# A minibinder against a Flavobacteriales cupin domain

A phenylalanine flanked by two isoleucines marks the site, on a strand near the C-terminus of a cupin type-2 domain-containing protein from Flavobacteriales. No binder described here was made or assayed; all structures and binding effects were predicted.

Target sequence: MKHLLIFSCFLICSISYSQDLRSLKEMKPAADFENIHVEKISEDSLQSSFVIWIKSGVPEHFHAEHSENIYVISGKATMTLADSTFIIRAGDHLTIPKGTPHSVSKVFGRNPLQVLSIQSPKFDGSDRIFIETIQP

Starting 93-residue minibinder: MAKVYLRQRKSDPNKFTGTFEDGDKTYPIRATFNDNNGKKILAVALQIDNKRARIPLKLEDDGSWTGAIIIVPKLGEPPEALAEQPYEVIEED

Predicted structure:
């Protein structure tokens, strides 16, 4: 009799997990956009998670009080992080430490760059600080 | 007190050129004004000793500007931030 109650608790946990499941690869932007489209997919006090589509680029900016983890879902682009410039492509991950300037200067091909962006802690957009690029 | 002198650029009202004075040292700068949900931040870009640096100047409720000089790190290294301090921000015509 006690074994049946334990099984019921696991079922409740499984149901809650499956309600949050989604395929980011199959996700499409909810609206037409010129360059950048952002959709929030998860948030609490510890983090905000977004799927972002980028058609041409993102000007240099940083987050003074947030770190960001980026996972490339699809596409290919040139990215600068601090003083380093490199190609990012589907399957790539990088961490952007707080205070670290970064940009996307070119998106290759006809399809947008699509990324999962996780900001820590909770991000309301006020910590996105644009700055001009100064070459070394 | 460190001083930031700014002149607005014709091409973009949120972009500035100018100088940063810290003691007897003077640095050419570029700056971008950000208004992020009512938080006003002037992001100053410059070079210090051949390294890229930035100063995110926050406009405080009392009208003062405060920030820390942040040296841009190499990939995989944490940023080096100097102490928070006040700045005098002067816009020139």
């Amino acid at each position: 009799m006690k074994h049946l109650l334990i099984f019921s608790c696991f079922l409740i946990c499984s149901i809650s997990y499956s309600q949050d499941l989604r395929s980011l690869k199959e996700m499409k932007p909810a609206a037409d956009f010129e360059n950048i489209h952002v959709e929030k997919i998860s948030e609490d006090s510890l983090q905000s998670s977004f799927v972002i589509w980028i058609k041409s680029g993102v000007p240099e900016h940083f987050h003074a009080e947030h770190s960001e983890n980026i996972y490339v879902i699809s596409g290919k682009a040139t990215m600068t992080l601090a003083d380093s410039t490199f190609i990012i492509r589907a399957g790539d991950h990088l961490t952007i430490p707080k205070g670290t300037p970064h940009s996307v200067s070119k998106v290759f091909g006809r399809n947008p760059l699509q990324v999962l962006s996780i900001q820590s802690p909770k991000f309301d957009g006020s910590d996105r600080i644009f700055i001009e690029t100064i070459q070394p | 007190m460190a001083k930031v002198y700014l002149r607005q650029r014709k091409s973009d009202p949120n972009k500035f050129t100018g100088t940063f004075e810290d003691g007897d040292k003077t640095y050419p700068i570029r700056a971008t004004f950000n208004d992020n949900n009512g938080k006003k931040i002037l992001a100053v870009a410059l070079q210090i000793d051949n390294k890229r640096a930035r100063i995110p100047l926050k406009l405080e409720d009392d009208g003062s500007w405060t920030g820390a000089i942040i040296i841009v790190p190499k990939l995989g290294e944490p940023p080096e931030a100097l102490a928070e301090q006040p700045y005098e921000v002067i816009e020139e015509d």

Each design added substitutions to the running best, initially the starting binder.

## Along the target's C-terminal stretch

Design 1 changed binder Arg30 to Gln and Leu75 to Asp. Arg30, on strand 3, had rested against target Glu132 and Ile134, and loop residue Leu75 against target Leu81. With these substitutions, the binder was predicted to bind less avidly. Gln30 only grazed its neighbors and Asp75 made no lasting contact, plausibly because a carboxylate is a poor partner for leucine.

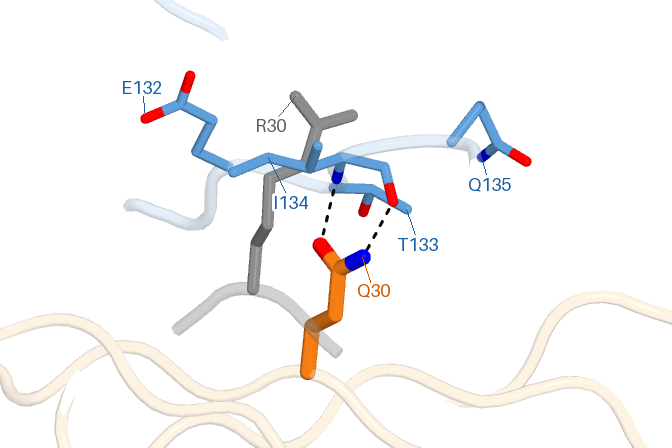
Arg30 to Gln near target Glu132 and Ile134, with the old side chain gray, the new one orange and target residues blue. These views use one predicted model apiece and draw its polar contacts as dashes; the discussion ignores those that don't recur across predictions.

Design 2 changed Phe16 to Glu and Asn36 to Gln. Phe16, on strand 2, had brushed target Glu132, while Asn36, on strand 3, hydrogen-bonded to the backbone of target Ser126 and Arg128. The predicted effect was weaker binding. Glu16 lost contact, and Gln36 kept only the Arg128 hydrogen bond, suggesting that the shorter amide fitted better.

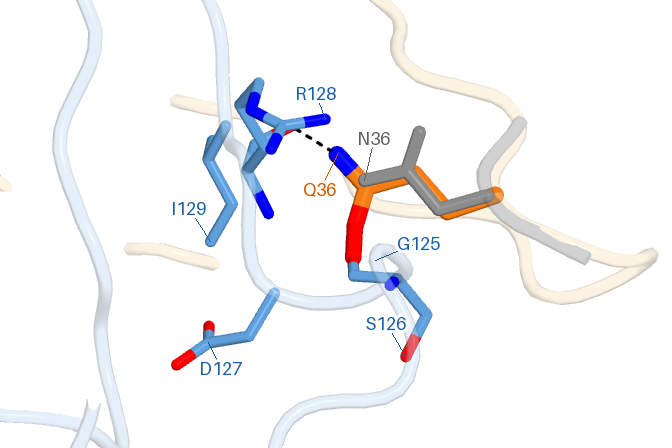
Asn36 to Gln beside target Ser126 and Arg128.

Design 3 changed Asn34 to Trp and Pro73 to His. Asn34, on strand 3, had touched target Ile129 and Phe130 and hydrogen-bonded to the latter's backbone; loop residue Pro73 had skimmed target Ala82 and Thr100. Carrying both, the binder was predicted to be far weaker. No reliable bound arrangement emerged, perhaps because tryptophan could not reproduce the small amide's bond.

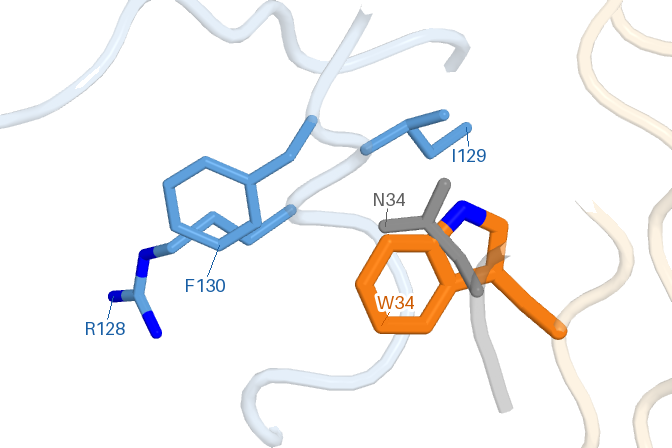
Asn34 to Trp beside target Ile129 and Phe130.

Design 4 changed Gln47 to Phe and Pro79 to Ala. Gln47, on strand 4, had contacted target Ile134, Pro136 and the Gln135 backbone; loop residue Pro79 had grazed target Lys98. This pair was predicted to bind more tightly and became the running best. Phe47 gave up a hydrogen bond but lay across all three residues, probably suiting their largely nonpolar surface. Ala79 remained marginal.

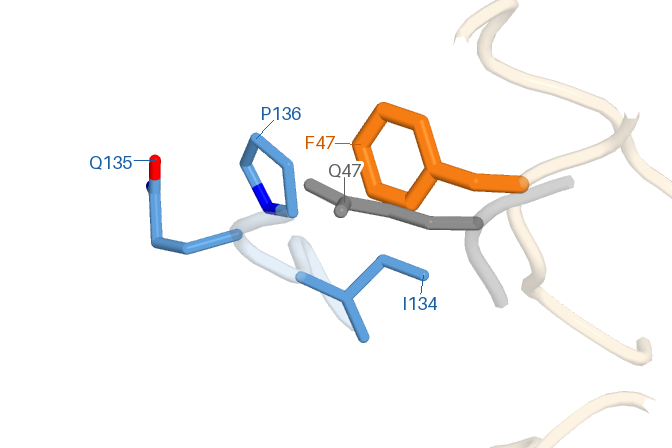
Gln47 to Phe against target Ile134, Gln135 and Pro136.

Design 5 changed Asn34 to Asp, at the contact with target Phe130, and Lys39 to Met, on strand 4 at the edge of target Ser126. Placed in the running best, these shifted predicted binding sharply downward. Again no trustworthy complex emerged. Aspartate matches asparagine's size but lacks its hydrogen-bond donor, so both substitutions at 34 pointed toward the amide, although neither was tried alone.

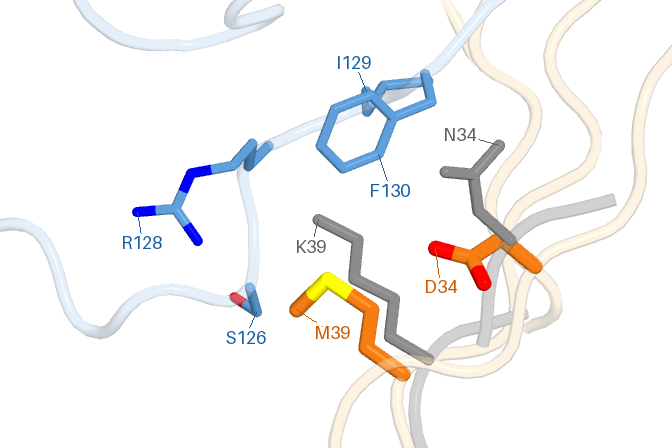
Asn34 to Asp and Lys39 to Met near target Ser126, Ile129 and Phe130.

## Around target Ile131

Design 6 changed Arg54 to Tyr and Ile70 to Arg. Arg54, on strand 5, had lain against target Phe62, Pro101 and Ile131, and loop residue Ile70 against target Gly99. With this pair, the binder was expected to bind more avidly, making it the running best. Tyr54 kept all three contacts and added a hydrogen bond to the Gly99 backbone, while Arg70 made no stable contact. A ring tipped with a hydroxyl probably suited this hydrophobic patch and its polar edge.

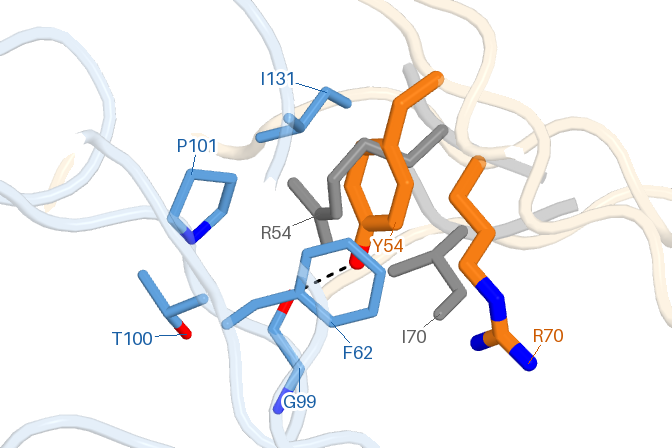
Arg54 to Tyr and Ile70 to Arg near target Phe62, Gly99, Pro101 and Ile131.

Design 7 changed Ala43 to Arg and Arg52 to Lys. Ala43, on strand 4, had sat against target Ile131; Arg52, on strand 5, had formed a salt bridge with target Glu60 and a hydrogen bond to the target Ala82 backbone. The computed effect was much weaker binding. Lys52 kept only the salt bridge, Arg43 met target Phe130 instead of Ile131, and Asn34 lost its hydrogen bond. Arginine was probably too bulky for position 43.

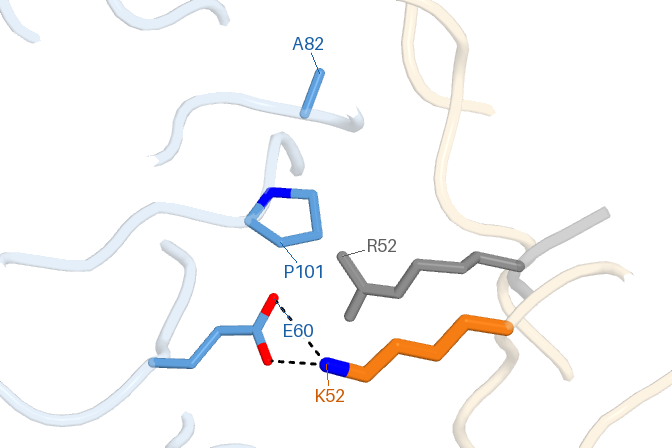
Arg52 to Lys near target Glu60 and Ala82.

Design 8 changed Thr32 to Tyr and Ala45 to Arg. Thr32, on strand 3, had touched target Phe130, and Ala45, on strand 4, target Ile131 and Ile134. The result was probably a weaker binder than the running best. Tyr32 additionally reached Ile131 and Arg45 hydrogen-bonded to the target Glu132 backbone, but Phe47 lost target Gln135 and Pro136. The added bulk may have displaced the target's tail.

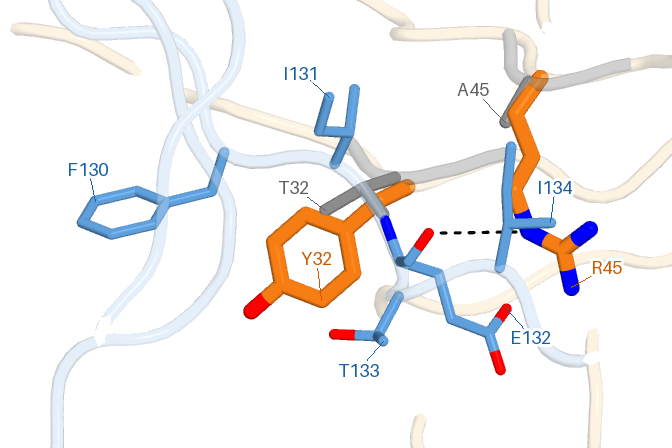
Ala45 to Arg and Thr32 to Tyr along target Phe130 through Ile134.

## The binder's fourth strand

Design 9 changed Ile41 to Ala and Lys74 to Ala. Ile41, on strand 4, had pressed against target Ile129, and loop residue Lys74 had brushed target Asp83. Predicted binding was about the same, and the running best stayed. Ala41 scarcely reached Ile129 and Ala74 lost contact, suggesting that neither original side chain had contributed much.

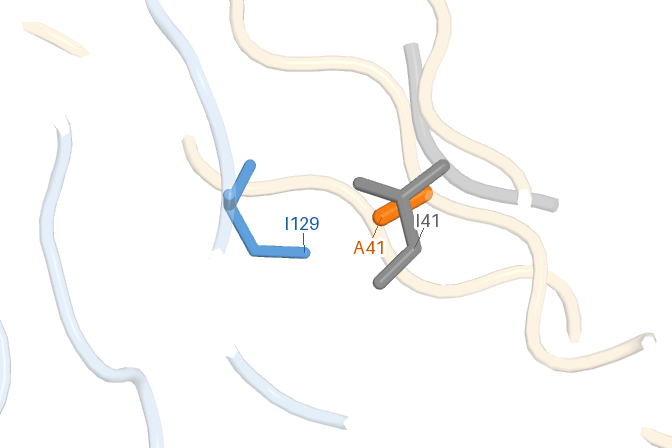
Ile41 to Ala beside target Ile129.

Design 10 changed Ala45 to Leu, between target Ile131 and Ile134, and Leu75 to Thr, which had rested on target Leu81 and Ser84. Together they lowered predicted binding greatly. Leu45 made only glancing contacts, and binder Thr32 and Asn34 lost their packing against target Phe130. Thr75 hydrogen-bonded to Ser84 but left Leu81. As with arginine, position 45 seemed short of room, though the lost leucine at 75 may also have mattered.

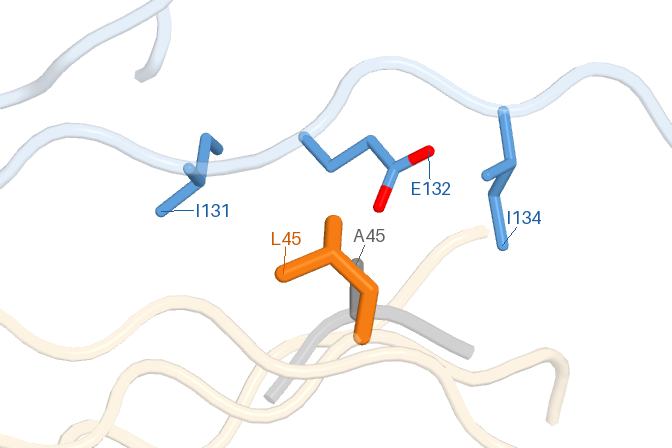
Ala45 to Leu near target Ile131, Glu132 and Ile134.

Design 11 changed Ala43 to Leu and Val44 to Leu. Ala43 had packed against target Ile131, which its strand neighbor Val44 only grazed. With both, the binder was expected to bind far less avidly. Leu44 lost contact, while Leu43 reached target Phe62, Ile129 and Ile131. Yet Asn34 again lost its hydrogen bond, so even hydrophobic bulk at 43 may have wedged the chains apart.

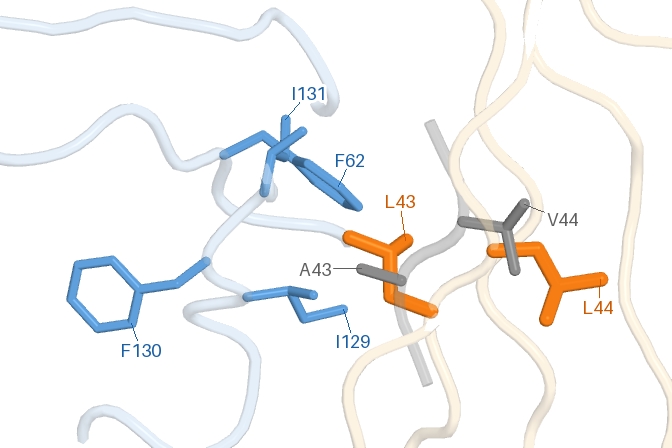
Ala43 to Leu and Val44 to Leu near target Phe62, Ile129 and Ile131.

Design 12 changed Val44 to Arg and Leu46 to Met, strand 4 residues that had lightly touched target Ile131 and Ile134, respectively. The predicted effect was a large loss of binding. Arg44 skimmed Ile134, Met46 made no lasting contact, and the binder shifted, losing its Arg9 and Arg30 contacts with target Glu132. These positions may support the binder's own fold.

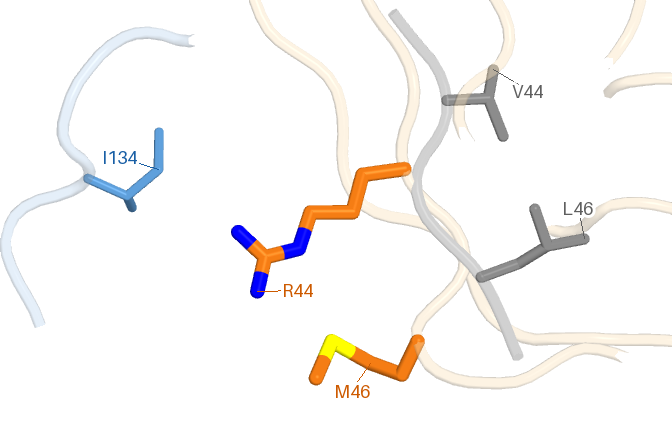
Val44 to Arg and Leu46 to Met near target Ile134, with the old binder overlaid on the new pose.

## The rim of the interface

Design 13 changed Ile29 to Val, on strand 3, and Ala83 to Ile, in a loop; neither had consistently touched the target. The binder was predicted to be comparable to the running best, which stayed. Both new side chains also remained clear of the target.

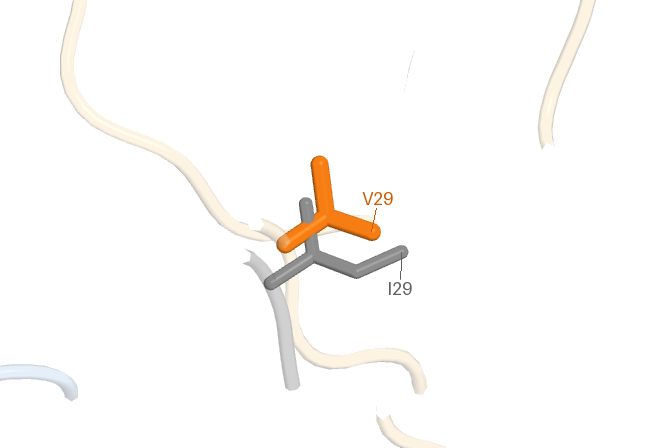
Ile29 to Val, with no target residue close enough to draw.

Design 14 changed Arg30 to Asn, beside target Glu132 and Ile134, and Arg52 to Gln, which had bonded to target Glu60 and Ala82. Predicted binding was essentially unchanged, and neither was kept. Asn30 retained its neighbors and hydrogen-bonded to the Glu132 backbone, while Gln52 turned to target Thr133 and the Ile134 backbone. These new bonds may have compensated for the lost ones.

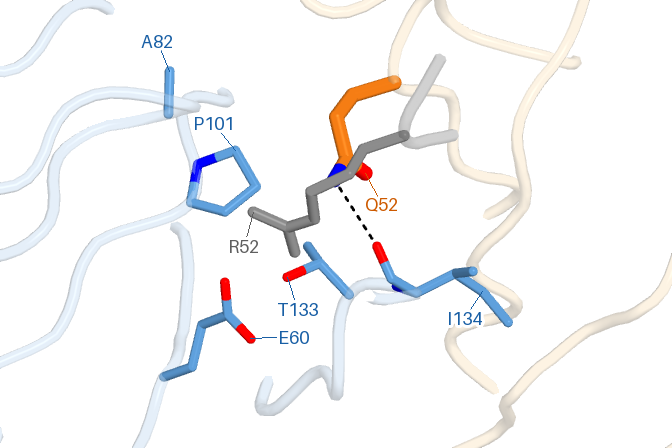
Arg52 to Gln among target Glu60, Ala82, Thr133 and Ile134.

Design 15 changed Ile41 to Tyr, against target Ile129, and Leu82 to Ile, in a binder loop away from the target. These shifted predicted binding favorably and were carried forward. Tyr41 still met Ile129, perhaps covering it more broadly, and Ile82 stayed out of contact. Binder Pro73 and Leu75 gained hydrogen bonds from their backbones to target Asp83, though the contacts did not reveal why.

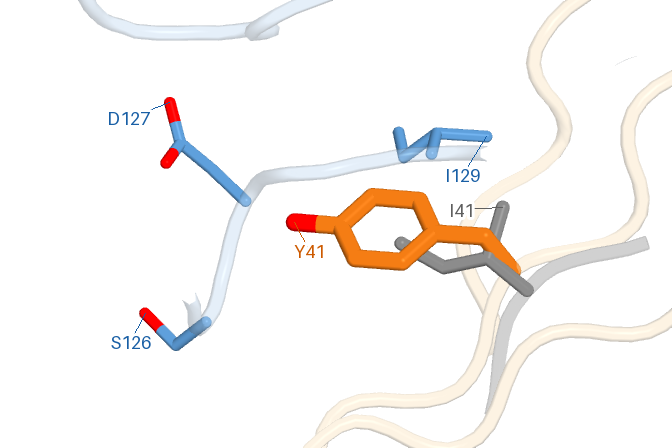
Ile41 to Tyr near target Ser126, Asp127 and Ile129.

Design 16 changed Phe47 to Tyr, over target Ile134, Gln135 and Pro136, and Glu80 to Thr, a loop position without steady contact. With these, the binder was predicted to bind less avidly. Thr80 remained apart, and Tyr47 kept its packing and added a hydrogen bond to the Ile134 backbone. However, both loop bonds to target Asp83 disappeared, possibly outweighing that gain.

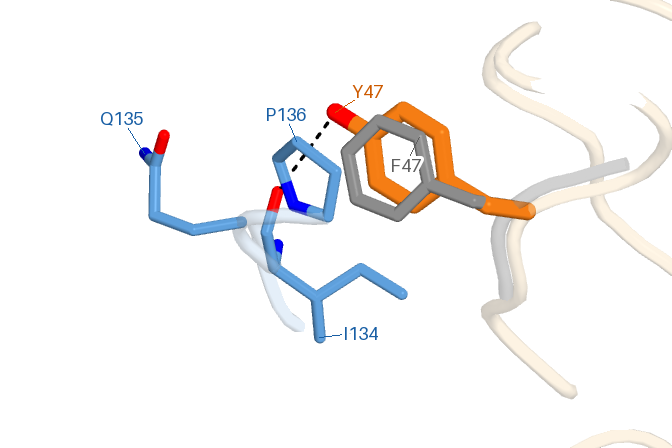
Phe47 to Tyr against target Ile134, Gln135 and Pro136.

Design 17 changed Tyr41 to Met, against target Ile129, and Lys74 to Asn, which now rested on target Asp83. The computed effect was weaker binding. Met41 still touched Ile129, but Asn74 lost contact and the loop's hydrogen bonds to Asp83 vanished. Either substitution could have loosened the loop.

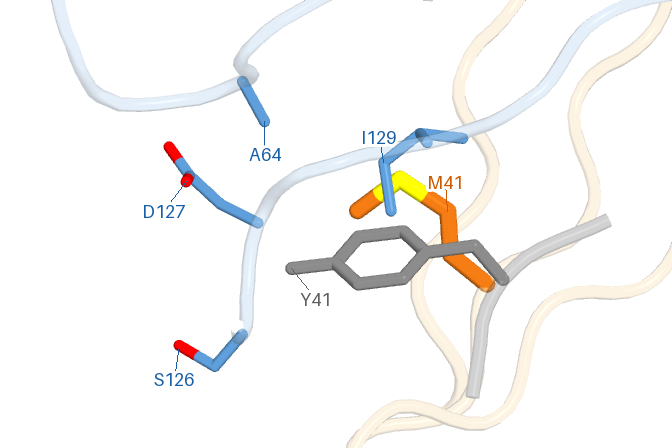
Tyr41 to Met near target Ala64, Ser126 and Ile129.

## The whole interface

Design 15 was the overall best, with a confidently modelled interface and far better predicted binding than the start. It carried Ile41 to Tyr, Gln47 to Phe, Arg54 to Tyr, Ile70 to Arg, Pro79 to Ala and Leu82 to Ile.

Final sequence: MAKVYLRQRKSDPNKFTGTFEDGDKTYPIRATFNDNNGKKYLAVALFIDNKRAYIPLKLEDDGSWTGAIRIVPKLGEPAEAIAEQPYEVIEED

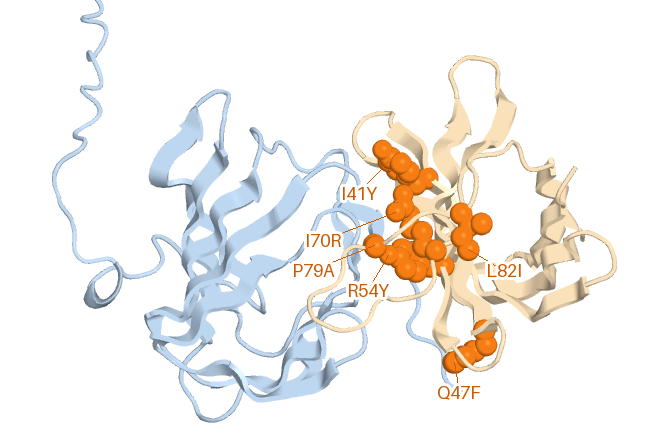
The final complex, with the target pale blue, the binder pale orange and side chains differing from the start as orange spheres.

Because substitutions came in pairs, preferences at single positions remained inferences. The predictions favored asparagines at binder positions 34 and 36 for the target backbone from Ser126 to Phe130, and small alanines at 43 and 45 against target Ile131 and Ile134. Around these they favored aromatic rings: Tyr41 on target Ile129, Phe47 on target Ile134 through Pro136, and Tyr54 on target Phe62, Pro101 and Ile131. They also favored Leu75 beside target Leu81, with its loop bonded to target Asp83, while the arginines at 30 and 52 appeared replaceable. They disfavored replacing Asn34, enlarging positions 43 to 45, and making position 75 polar.